# Nanobody design against TsaE

The target was the tRNA threonylcarbamoyladenosine biosynthesis protein TsaE from Alphaproteobacteria.

Target sequence: MYQLLKKKLDLDQLNILANDIALNSNCGDLLLLKGELGAGKTSFCRFFINSMYEKYSLPKPKIIRSPSFPILINYKIKNFEIFHYDFYRLKNVNELRELNIFENIQKNITLIEWPEIILRYKNITNYYLLNFKIINLKLRQIEIFHNNKAKLQDVYR

Starting nanobody, numbered sequentially along the chain: QVQLVETGGGLVQPGGSLKLSCAASGSTISKSNMGWYRQAPGKQRELVATMYNNGRTKSEDSVKGRFTISRDNAKNTVYLQMNSLKPEDTAVYYCNAQKSLLSPIQYWGQGTQVTVSS

Predicted starting complex, target first:
Amino acid sequence: MYQLLKKKLDLDQLNILANDIALNSNCGDLLLLKGELGAGKTSFCRFFINSMYEKYSLPKPKIIRSPSFPILINYKIKNFEIFHYDFYRLKNVNELRELNIFENIQKNITLIEWPEIILRYKNITNYYLLNFKIINLKLRQIEIFHNNKAKLQDVYR
Amino acid sequence: QVQLVETGGGLVQPGGSLKLSCAASGSTISKSNMGWYRQAPGKQRELVATMYNNGRTKSEDSVKGRFTISRDNAKNTVYLQMNSLKPEDTAVYYCNAQKSLLSPIQYWGQGTQVTVSS
Repeated sequence: MYQLLKKKLDLDQLNILANDIALNSNCGDLLLLKGELGAGKTSFCRFFINSMYEKYSLPKPKIIRSPSFPILINYKIKNFEIFHYDFYRLKNVNELRELNIFENIQKNITLIEWPEIILRYKNITNYYLLNFKIINLKLRQIEIFHNNKAKLQDVYR
Repeated sequence: QVQLVETGGGLVQPGGSLKLSCAASGSTISKSNMGWYRQAPGKQRELVATMYNNGRTKSEDSVKGRFTISRDNAKNTVYLQMNSLKPEDTAVYYCNAQKSLLSPIQYWGQGTQVTVSS
């Protein structure tokens, strides 16, 4: 894992960070968001999805919320989708297999909140890992890693 | 090559105003996070104001209400309007550009001196 960022950010800076990542994201990208409840994972996903719609000159979705109940909410962008998963309620690997996640990763962009169960798979590659920690009411500490060294060089460009 | 050139510094009396300019070349300021920093003699360089690539601005507590960052995209220039100047605002003021919060690469101007004195 290669560290891209470790920084304390407020909500506005989190929005800017999500936009930066979205501008550099393509189909096949996987973003795994770890952190406690209220640490900013869903806010990041909202900012990212809105930034992707702006990137493609599309009107933004009216509502973007955590998919805790449906486990998945998808957002269509021209020829691909953004898959927004929340695994908080998943109990075992069999439930994960029923979601067909691995079949869709290469063709789409995938965001996963509470990703611990999928991190047990040896064959996942080319992903961001984002760790969110609450510092106080305004600030969150965000750590960003990528498992592919080439991504470190792309960010430095 | 990205270059940043600050202008508008000078000597001003306490309570006065100055407007600093930072003209950019080799990069588009509307796609970058732009900042104004200052460094007083014997002190560390400190951030005073930020213009993010989405157009949002932030002024730090030490200058809140007195300093305002703005930009003119057509001139590829960022500004710092400094009002109600105090002797403790005396410093070299630097313009800074950073393409992304993920990038460690920052560009700095050479600075412009601001002196607040009677």

All structures and binding effects described here were computed, not measured.

## 1. Candidate L102->K

For binding to the target, L102->K in the binder's CDR3 loop was predicted to be detrimental. The replacement put a flexible, positively charged side chain in place of a hydrophobic one. Neither design could be placed reliably on the target, so no contact explained the decline. The starting design remained the running best.

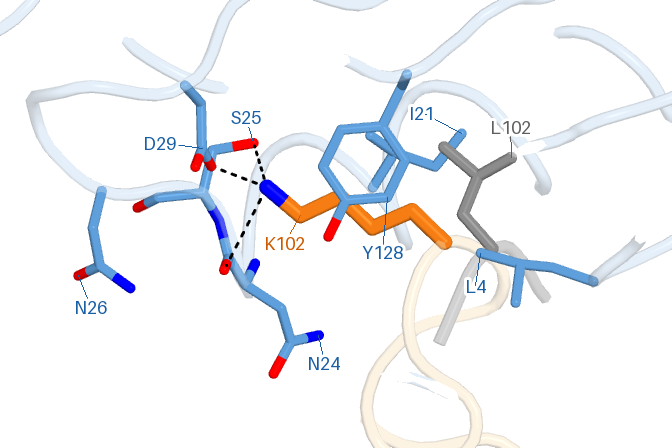
L102->K near target L4, I21 and N24, with the old binder laid onto the new pose (old side chain gray, new one orange, target residues blue). These views use one predicted model apiece and draw its polar contacts as dashes; the text counts only contacts that most of the models share.

## 2. Candidate N33->W, S100->H

The N33->W, S100->H variant was predicted to be a weaker binder than the running best. Small polar residues in CDR1 and CDR3 gave way to larger aromatic ones. The binding mode stayed uncertain, and the effects of the two replacements could not be separated. Both were dropped.

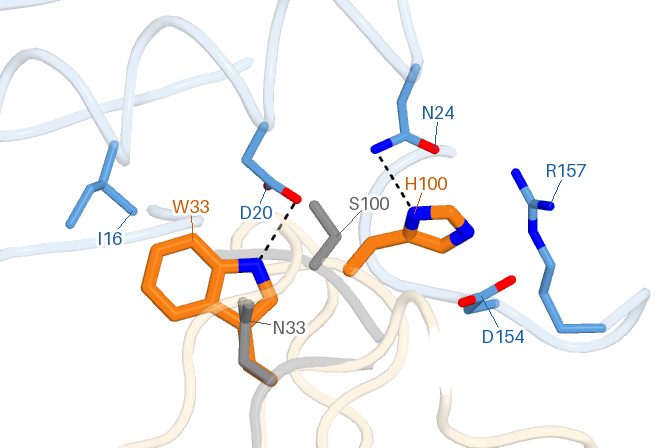
N33->W and S100->H near target I16, D20 and R157, with the old binder laid onto the new pose.

## 3. Candidate L102->Y

When it came to L102->Y, predicted binding got worse. Tyrosine kept some of leucine's hydrophobic character but added a broad ring and a hydroxyl group. With no dependable model of the complex, the cause was unclear, and L102 stayed.

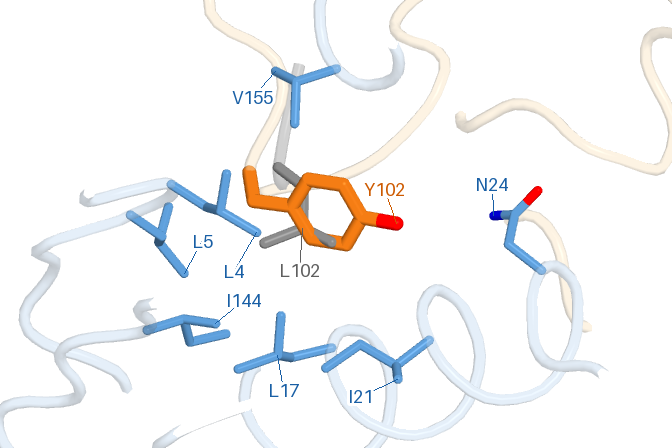
L102->Y with target L4, L5, L17 and I21.

## 4. Candidate N33->G

Carrying N33->G, the binder formed a predicted interaction that roughly matched that of the running best. Removing this CDR1 side chain left the pose just as uncertain, which suggested that the asparagine contributed little to the starting design. The replacement was not kept.

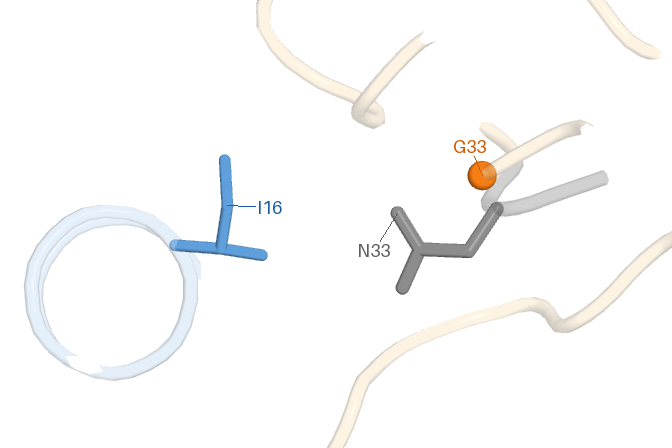
N33->G with target I16.

## 5. Candidate L102->W, I105->V

For binding to the target, the combination of L102->W and I105->V was computed to be detrimental. It enlarged one hydrophobic CDR3 side chain and shortened another. No trustworthy interface emerged to show which mattered, and neither was carried forward.

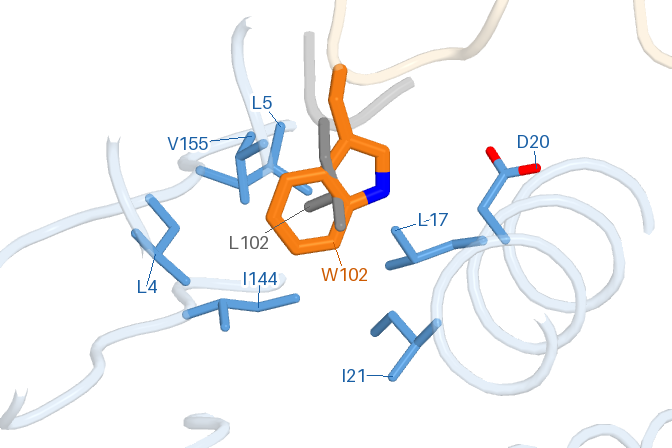
L102->W with target L4, L5, L17 and I21.

## 6. Candidate L102->G

The L102->G variant was expected to bind more weakly than the running best. Glycine removed the side chain and allowed the backbone more freedom. Either might have been costly, although the pose was too uncertain to tell. L102 was retained.

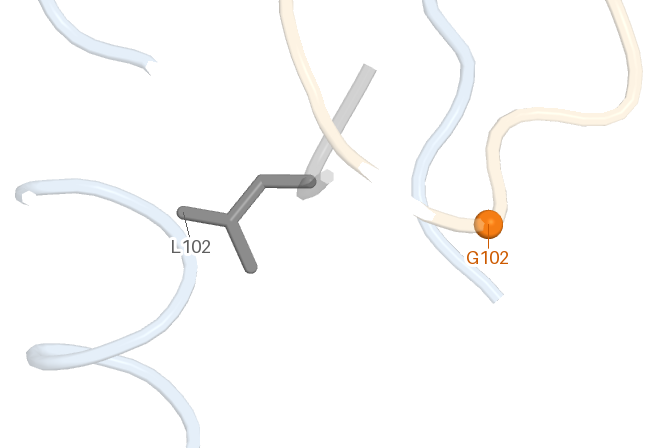
L102->G, with the old binder laid onto the new pose and no target residue close enough to be drawn.

## 7. Candidate S100->A, L102->I

With S100->A and L102->I, predicted binding stayed about where it was. These conservative CDR3 replacements removed a hydroxyl group and swapped leucine for its isomer. The pose remained unresolved, but the tolerance hinted that position 102 suited a medium-sized aliphatic residue. The starting design remained the running best.

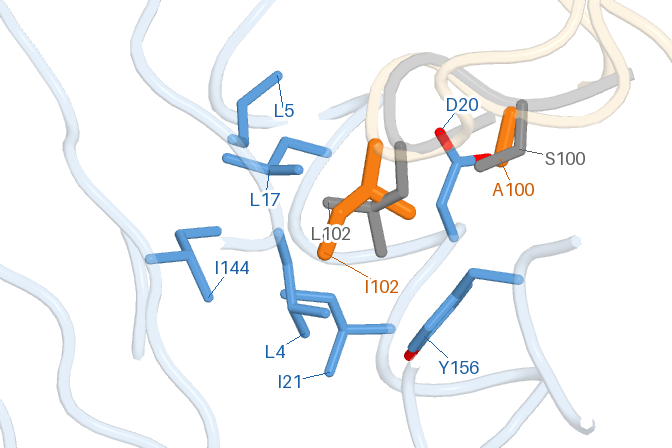
S100->A and L102->I with target L4, L17, D20 and I21.

## 8. Candidate R56->Y

Carrying R56->Y in CDR2, the binder formed a predicted interaction far stronger than that of the running best. Where the arginine design had no reliable pose, Y56 now lay against D12, in a target helix, and formed a hydrogen bond with it.

Arginine might have seemed the natural partner for an aspartate. Tyrosine, however, offers a rigid, flat surface as well as a hydrogen-bond donor, and that combination plausibly helped settle the binder. This candidate became the running best.

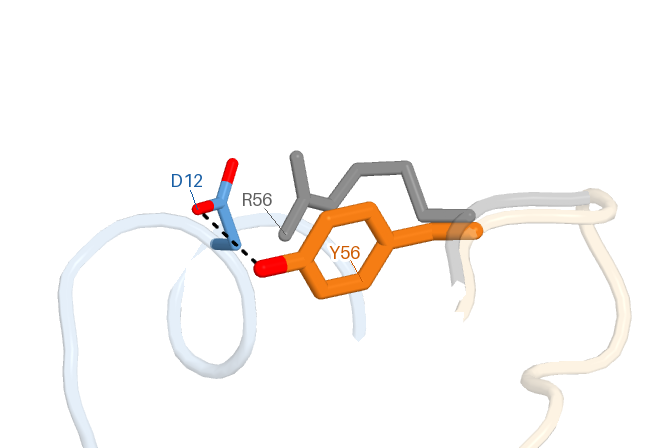
R56->Y with target D12.

## 9. Candidate L101->W, L102->F

For binding to the target, L101->W together with L102->F was predicted to be highly detrimental. In the running best, the binder's L101 had rested against target K7, I16 and L17, with a backbone hydrogen bond to D20. Its neighbor L102 had contacted target L17, I21 and V155.

With both CDR3 leucines made aromatic, the complex could no longer be modelled reliably. The rings may have been too bulky for this largely hydrophobic surface, though neither could be blamed individually. Both leucines stayed.

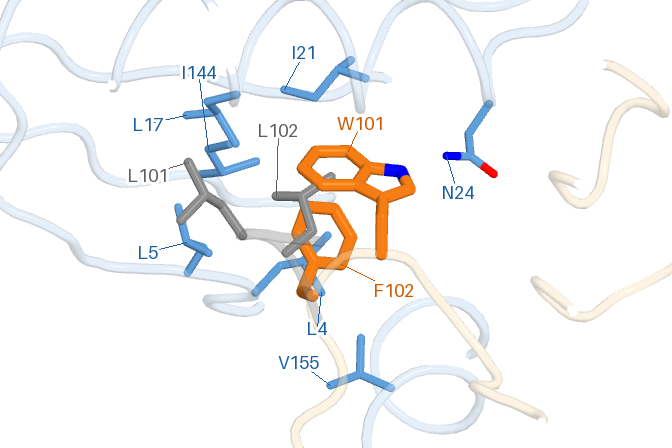
L101->W and L102->F with target L4, L5, L17, I21 and V155.

## 10. Candidate L102->I

The L102->I variant was about the same as the running best in predicted binding. Leucine had touched target L17, I21 and V155, whereas isoleucine touched L4, on a target strand, and Y156. Trading one set of hydrophobic partners for another apparently made little difference, in keeping with candidate 7. The replacement was not adopted.

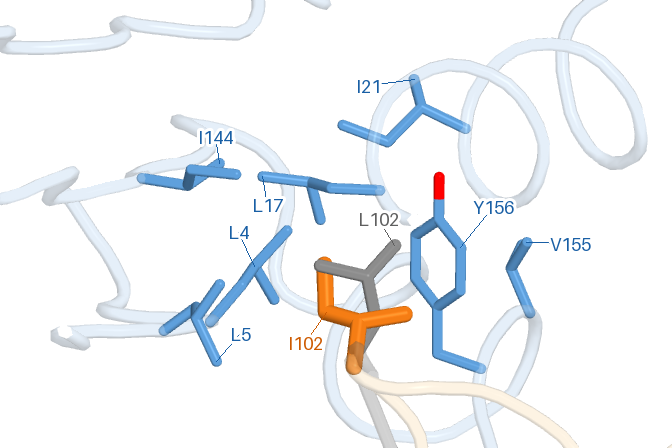
L102->I with target L4, L17, I21, V155 and Y156.

## 11. Candidate I29->V, L101->F

When it came to I29->V and L101->F, predicted binding got better. Position 29, in CDR1, had no persistent target contact before or after. F101 kept the leucine's contacts with target K7, I16 and L17 and reached L9 and Q13 too, but lost the backbone hydrogen bond to D20.

Elsewhere, the binder's Y56 gained a hydrogen bond to D10 in a target loop. L102 picked up target L4 and Y156 while leaving V155, and P104 lost contact with target Y156. The ring's wider coverage might have helped, but so might these shifts or an indirect effect of V29. Both replacements entered the running best.

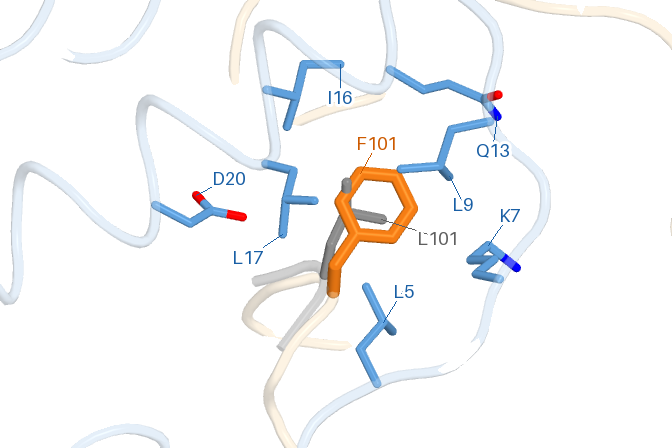
L101->F with target K7, L9, Q13, I16, L17 and D20.

## 12. Candidate F101->L, S103->M

Carrying F101->L and S103->M, the binder formed a predicted interaction far weaker than that of the running best. L101 recovered the backbone hydrogen bond to target D20 and kept I16 and L17, but gave up K7, L9 and Q13. In CDR3, S103 had only grazed target Y156 and R157, while M103 leaned against Y156. The binder's L102 also lost target L4.

The longer methionine may have shifted the loop away from the target's strand residues, although its effect was not isolated. The pair was discarded.

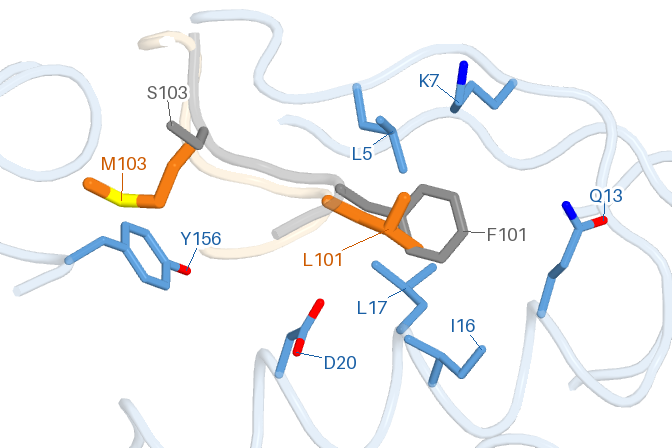
F101->L and S103->M with target K7, I16, L17, D20 and Y156.

## 13. Candidate N53->D, F101->L

For binding to the target, N53->D combined with F101->L was predicted to be beneficial. L101 gave up target L9 and Q13 but held K7, I16 and L17, and it regained the backbone hydrogen bond to D20. The binder's S103 also gained a hydrogen bond to the backbone of target Y156.

In CDR2, N53 had only brushed target I16 and D20. D53 placed a negative charge close to D20, which would normally be unfavorable, so its own contacts did not explain the gain. The added CDR3 hydrogen bonds were a more plausible source. The contrast with candidate 12 also suggested that L101 alone had not caused that decline. This candidate became the running best, carrying V29, D53 and Y56.

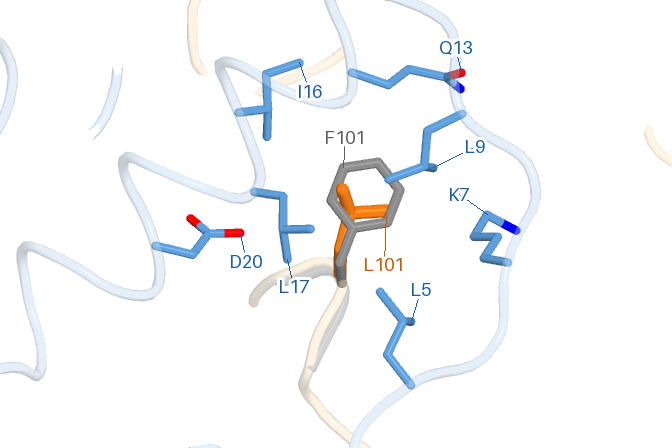
F101->L with target K7, I16, L17 and D20.

## 14. Candidate K99->P, L101->F

The K99->P, L101->F variant was predicted to be a much weaker binder than the running best. K99 in CDR3 had made only glancing contact with target R157, while L101 had engaged K7, I16, L17 and D20. After the replacements, the binder had no dependable pose.

Since F101 had been accommodated in candidate 11, proline was the likelier suspect: it restricts the backbone and could have distorted the loop. It was not tested alone, and both replacements were dropped.

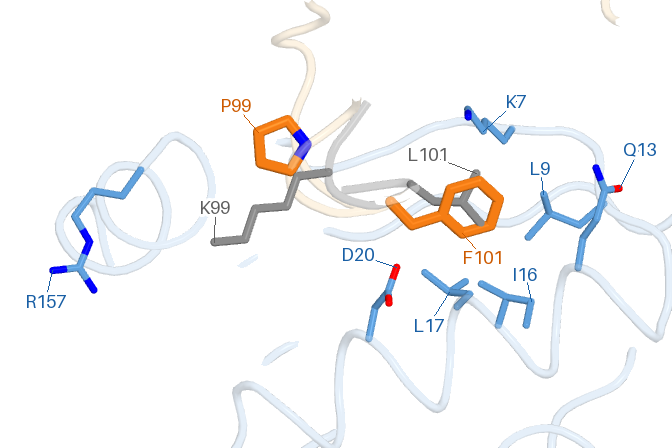
K99->P and L101->F with target K7, I16, L17, D20 and R157.

## 15. Candidate D53->N, Y56->R

With D53->N and Y56->R, predicted binding got much worse. Restoring the original CDR2 removed the like-charge pairing with target D20. It also removed Y56, which had formed a hydrogen bond to target D10 and lain across D10, D12 and I16.

The pose became uncertain again. Read alongside candidate 8, this pointed to the loss of tyrosine as the probable main cause. The running best was unchanged.

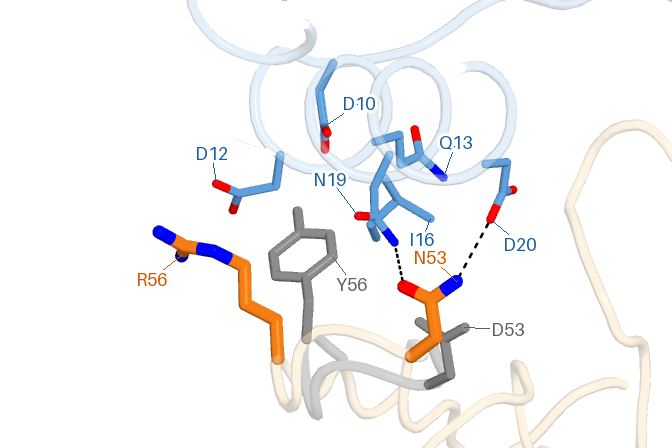
D53->N and Y56->R with target D10, D12, I16 and D20.

## 16. Candidate L101->F, S103->R

Carrying L101->F and S103->R, the binder formed a modelled interaction far weaker than that of the running best. F101 added target L5, L9 and Q13 to the leucine's partners but lost the backbone hydrogen bond to D20. R103 bonded to the backbone of target V155, whereas serine had bonded to that of Y156.

The binder's P104 and I105 both lost contact with target R157. A long, positive side chain at 103 might have displaced this stretch of CDR3 or repelled R157. Broader contact at 101 did not rescue the pair, and neither replacement was kept.

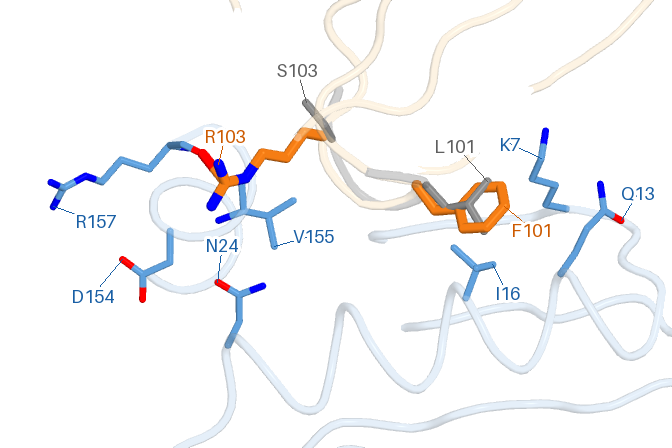
L101->F and S103->R with target K7, Q13, I16, V155 and R157.

## 17. Candidate Y56->H, L102->I

For binding to the target, Y56->H with L102->I was predicted to be severely detrimental. H56 made no lasting contact, giving up tyrosine's hold on target D10, D12 and I16. I102 kept target L4, I21 and Y156 but lost L5 and L17. Elsewhere, L101 left target K7, P104 left R157, and S103 lost its hydrogen bond to the Y156 backbone.

Because L102->I alone had been neutral in an earlier design, the shorter histidine was the likelier cause. Both replacements were discarded.

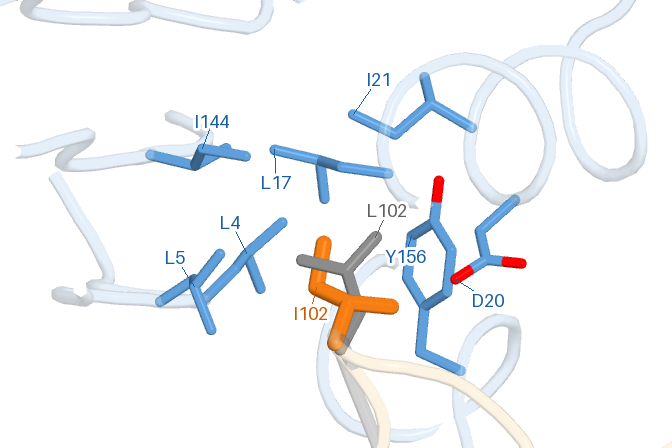
L102->I with target L4, L5, L17, I21 and Y156.

## 18. Candidate Y56->I, L101->I

The Y56->I, L101->I variant was expected to bind far more weakly than the running best. I56 lacked the ring and hydroxyl that had engaged target D10, D12 and I16. I101 branched closer to the backbone than leucine, where a hydrogen bond to target D20 had formed. No reliable pose remained, and either replacement could have contributed. Neither was kept.

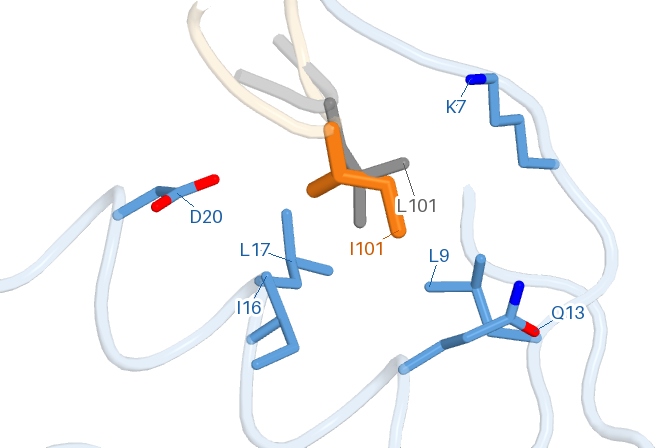
L101->I with target K7, I16, L17 and D20.

## The resulting design

Candidate 13 was the best overall, differing from the start by I29->V, N53->D and R56->Y. It had a confidently modelled interface and far better predicted binding than the starting design.

Final sequence: QVQLVETGGGLVQPGGSLKLSCAASGSTVSKSNMGWYRQAPGKQRELVATMYDNGYTKSEDSVKGRFTISRDNAKNTVYLQMNSLKPEDTAVYYCNAQKSLLSPIQYWGQGTQVTVSS

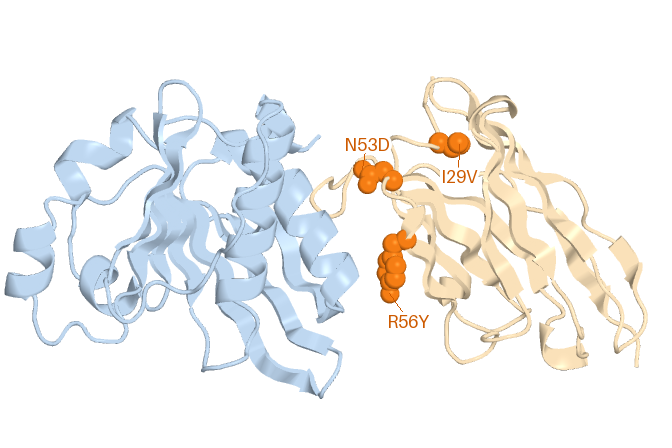
The whole final complex, with the target pale blue, the binder pale orange and side chains that differ from the start shown as orange spheres.

## What the target wanted from a binder

In CDR2, the predictions favored tyrosine at 56, with its ring against target D10, D12 and I16 and a hydrogen bond to D10. R56->Y was the only improvement isolated to one replacement. Around it, the binder's Y52 contacted I16 and formed a hydrogen bond to Q13, N54 touched I16, and K58 made a salt bridge with D10, though none of these positions was varied. V29 and D53 arrived with other replacements, so their own value remained uncertain.

In CDR3, the predictions favored medium-sized hydrophobic residues at 101 and 102, between the target's strand residues L4, L5 and K7 and its helical residues I16, L17 and I21. Leucine at 101 allowed a backbone hydrogen bond to D20, which S100 also touched, and phenylalanine worked there in one combination. Position 102 suited leucine and could tolerate isoleucine. A small serine at 103 bonded to the target's Y156 backbone, with P104 and I105 resting against R157.

The predictions argued against arginine, histidine or isoleucine at 56, and against lysine, glycine or aromatic residues at 102. Proline at 99, tryptophan or isoleucine at 101, and long side chains at 103 also looked risky, although much of this evidence came from paired replacements.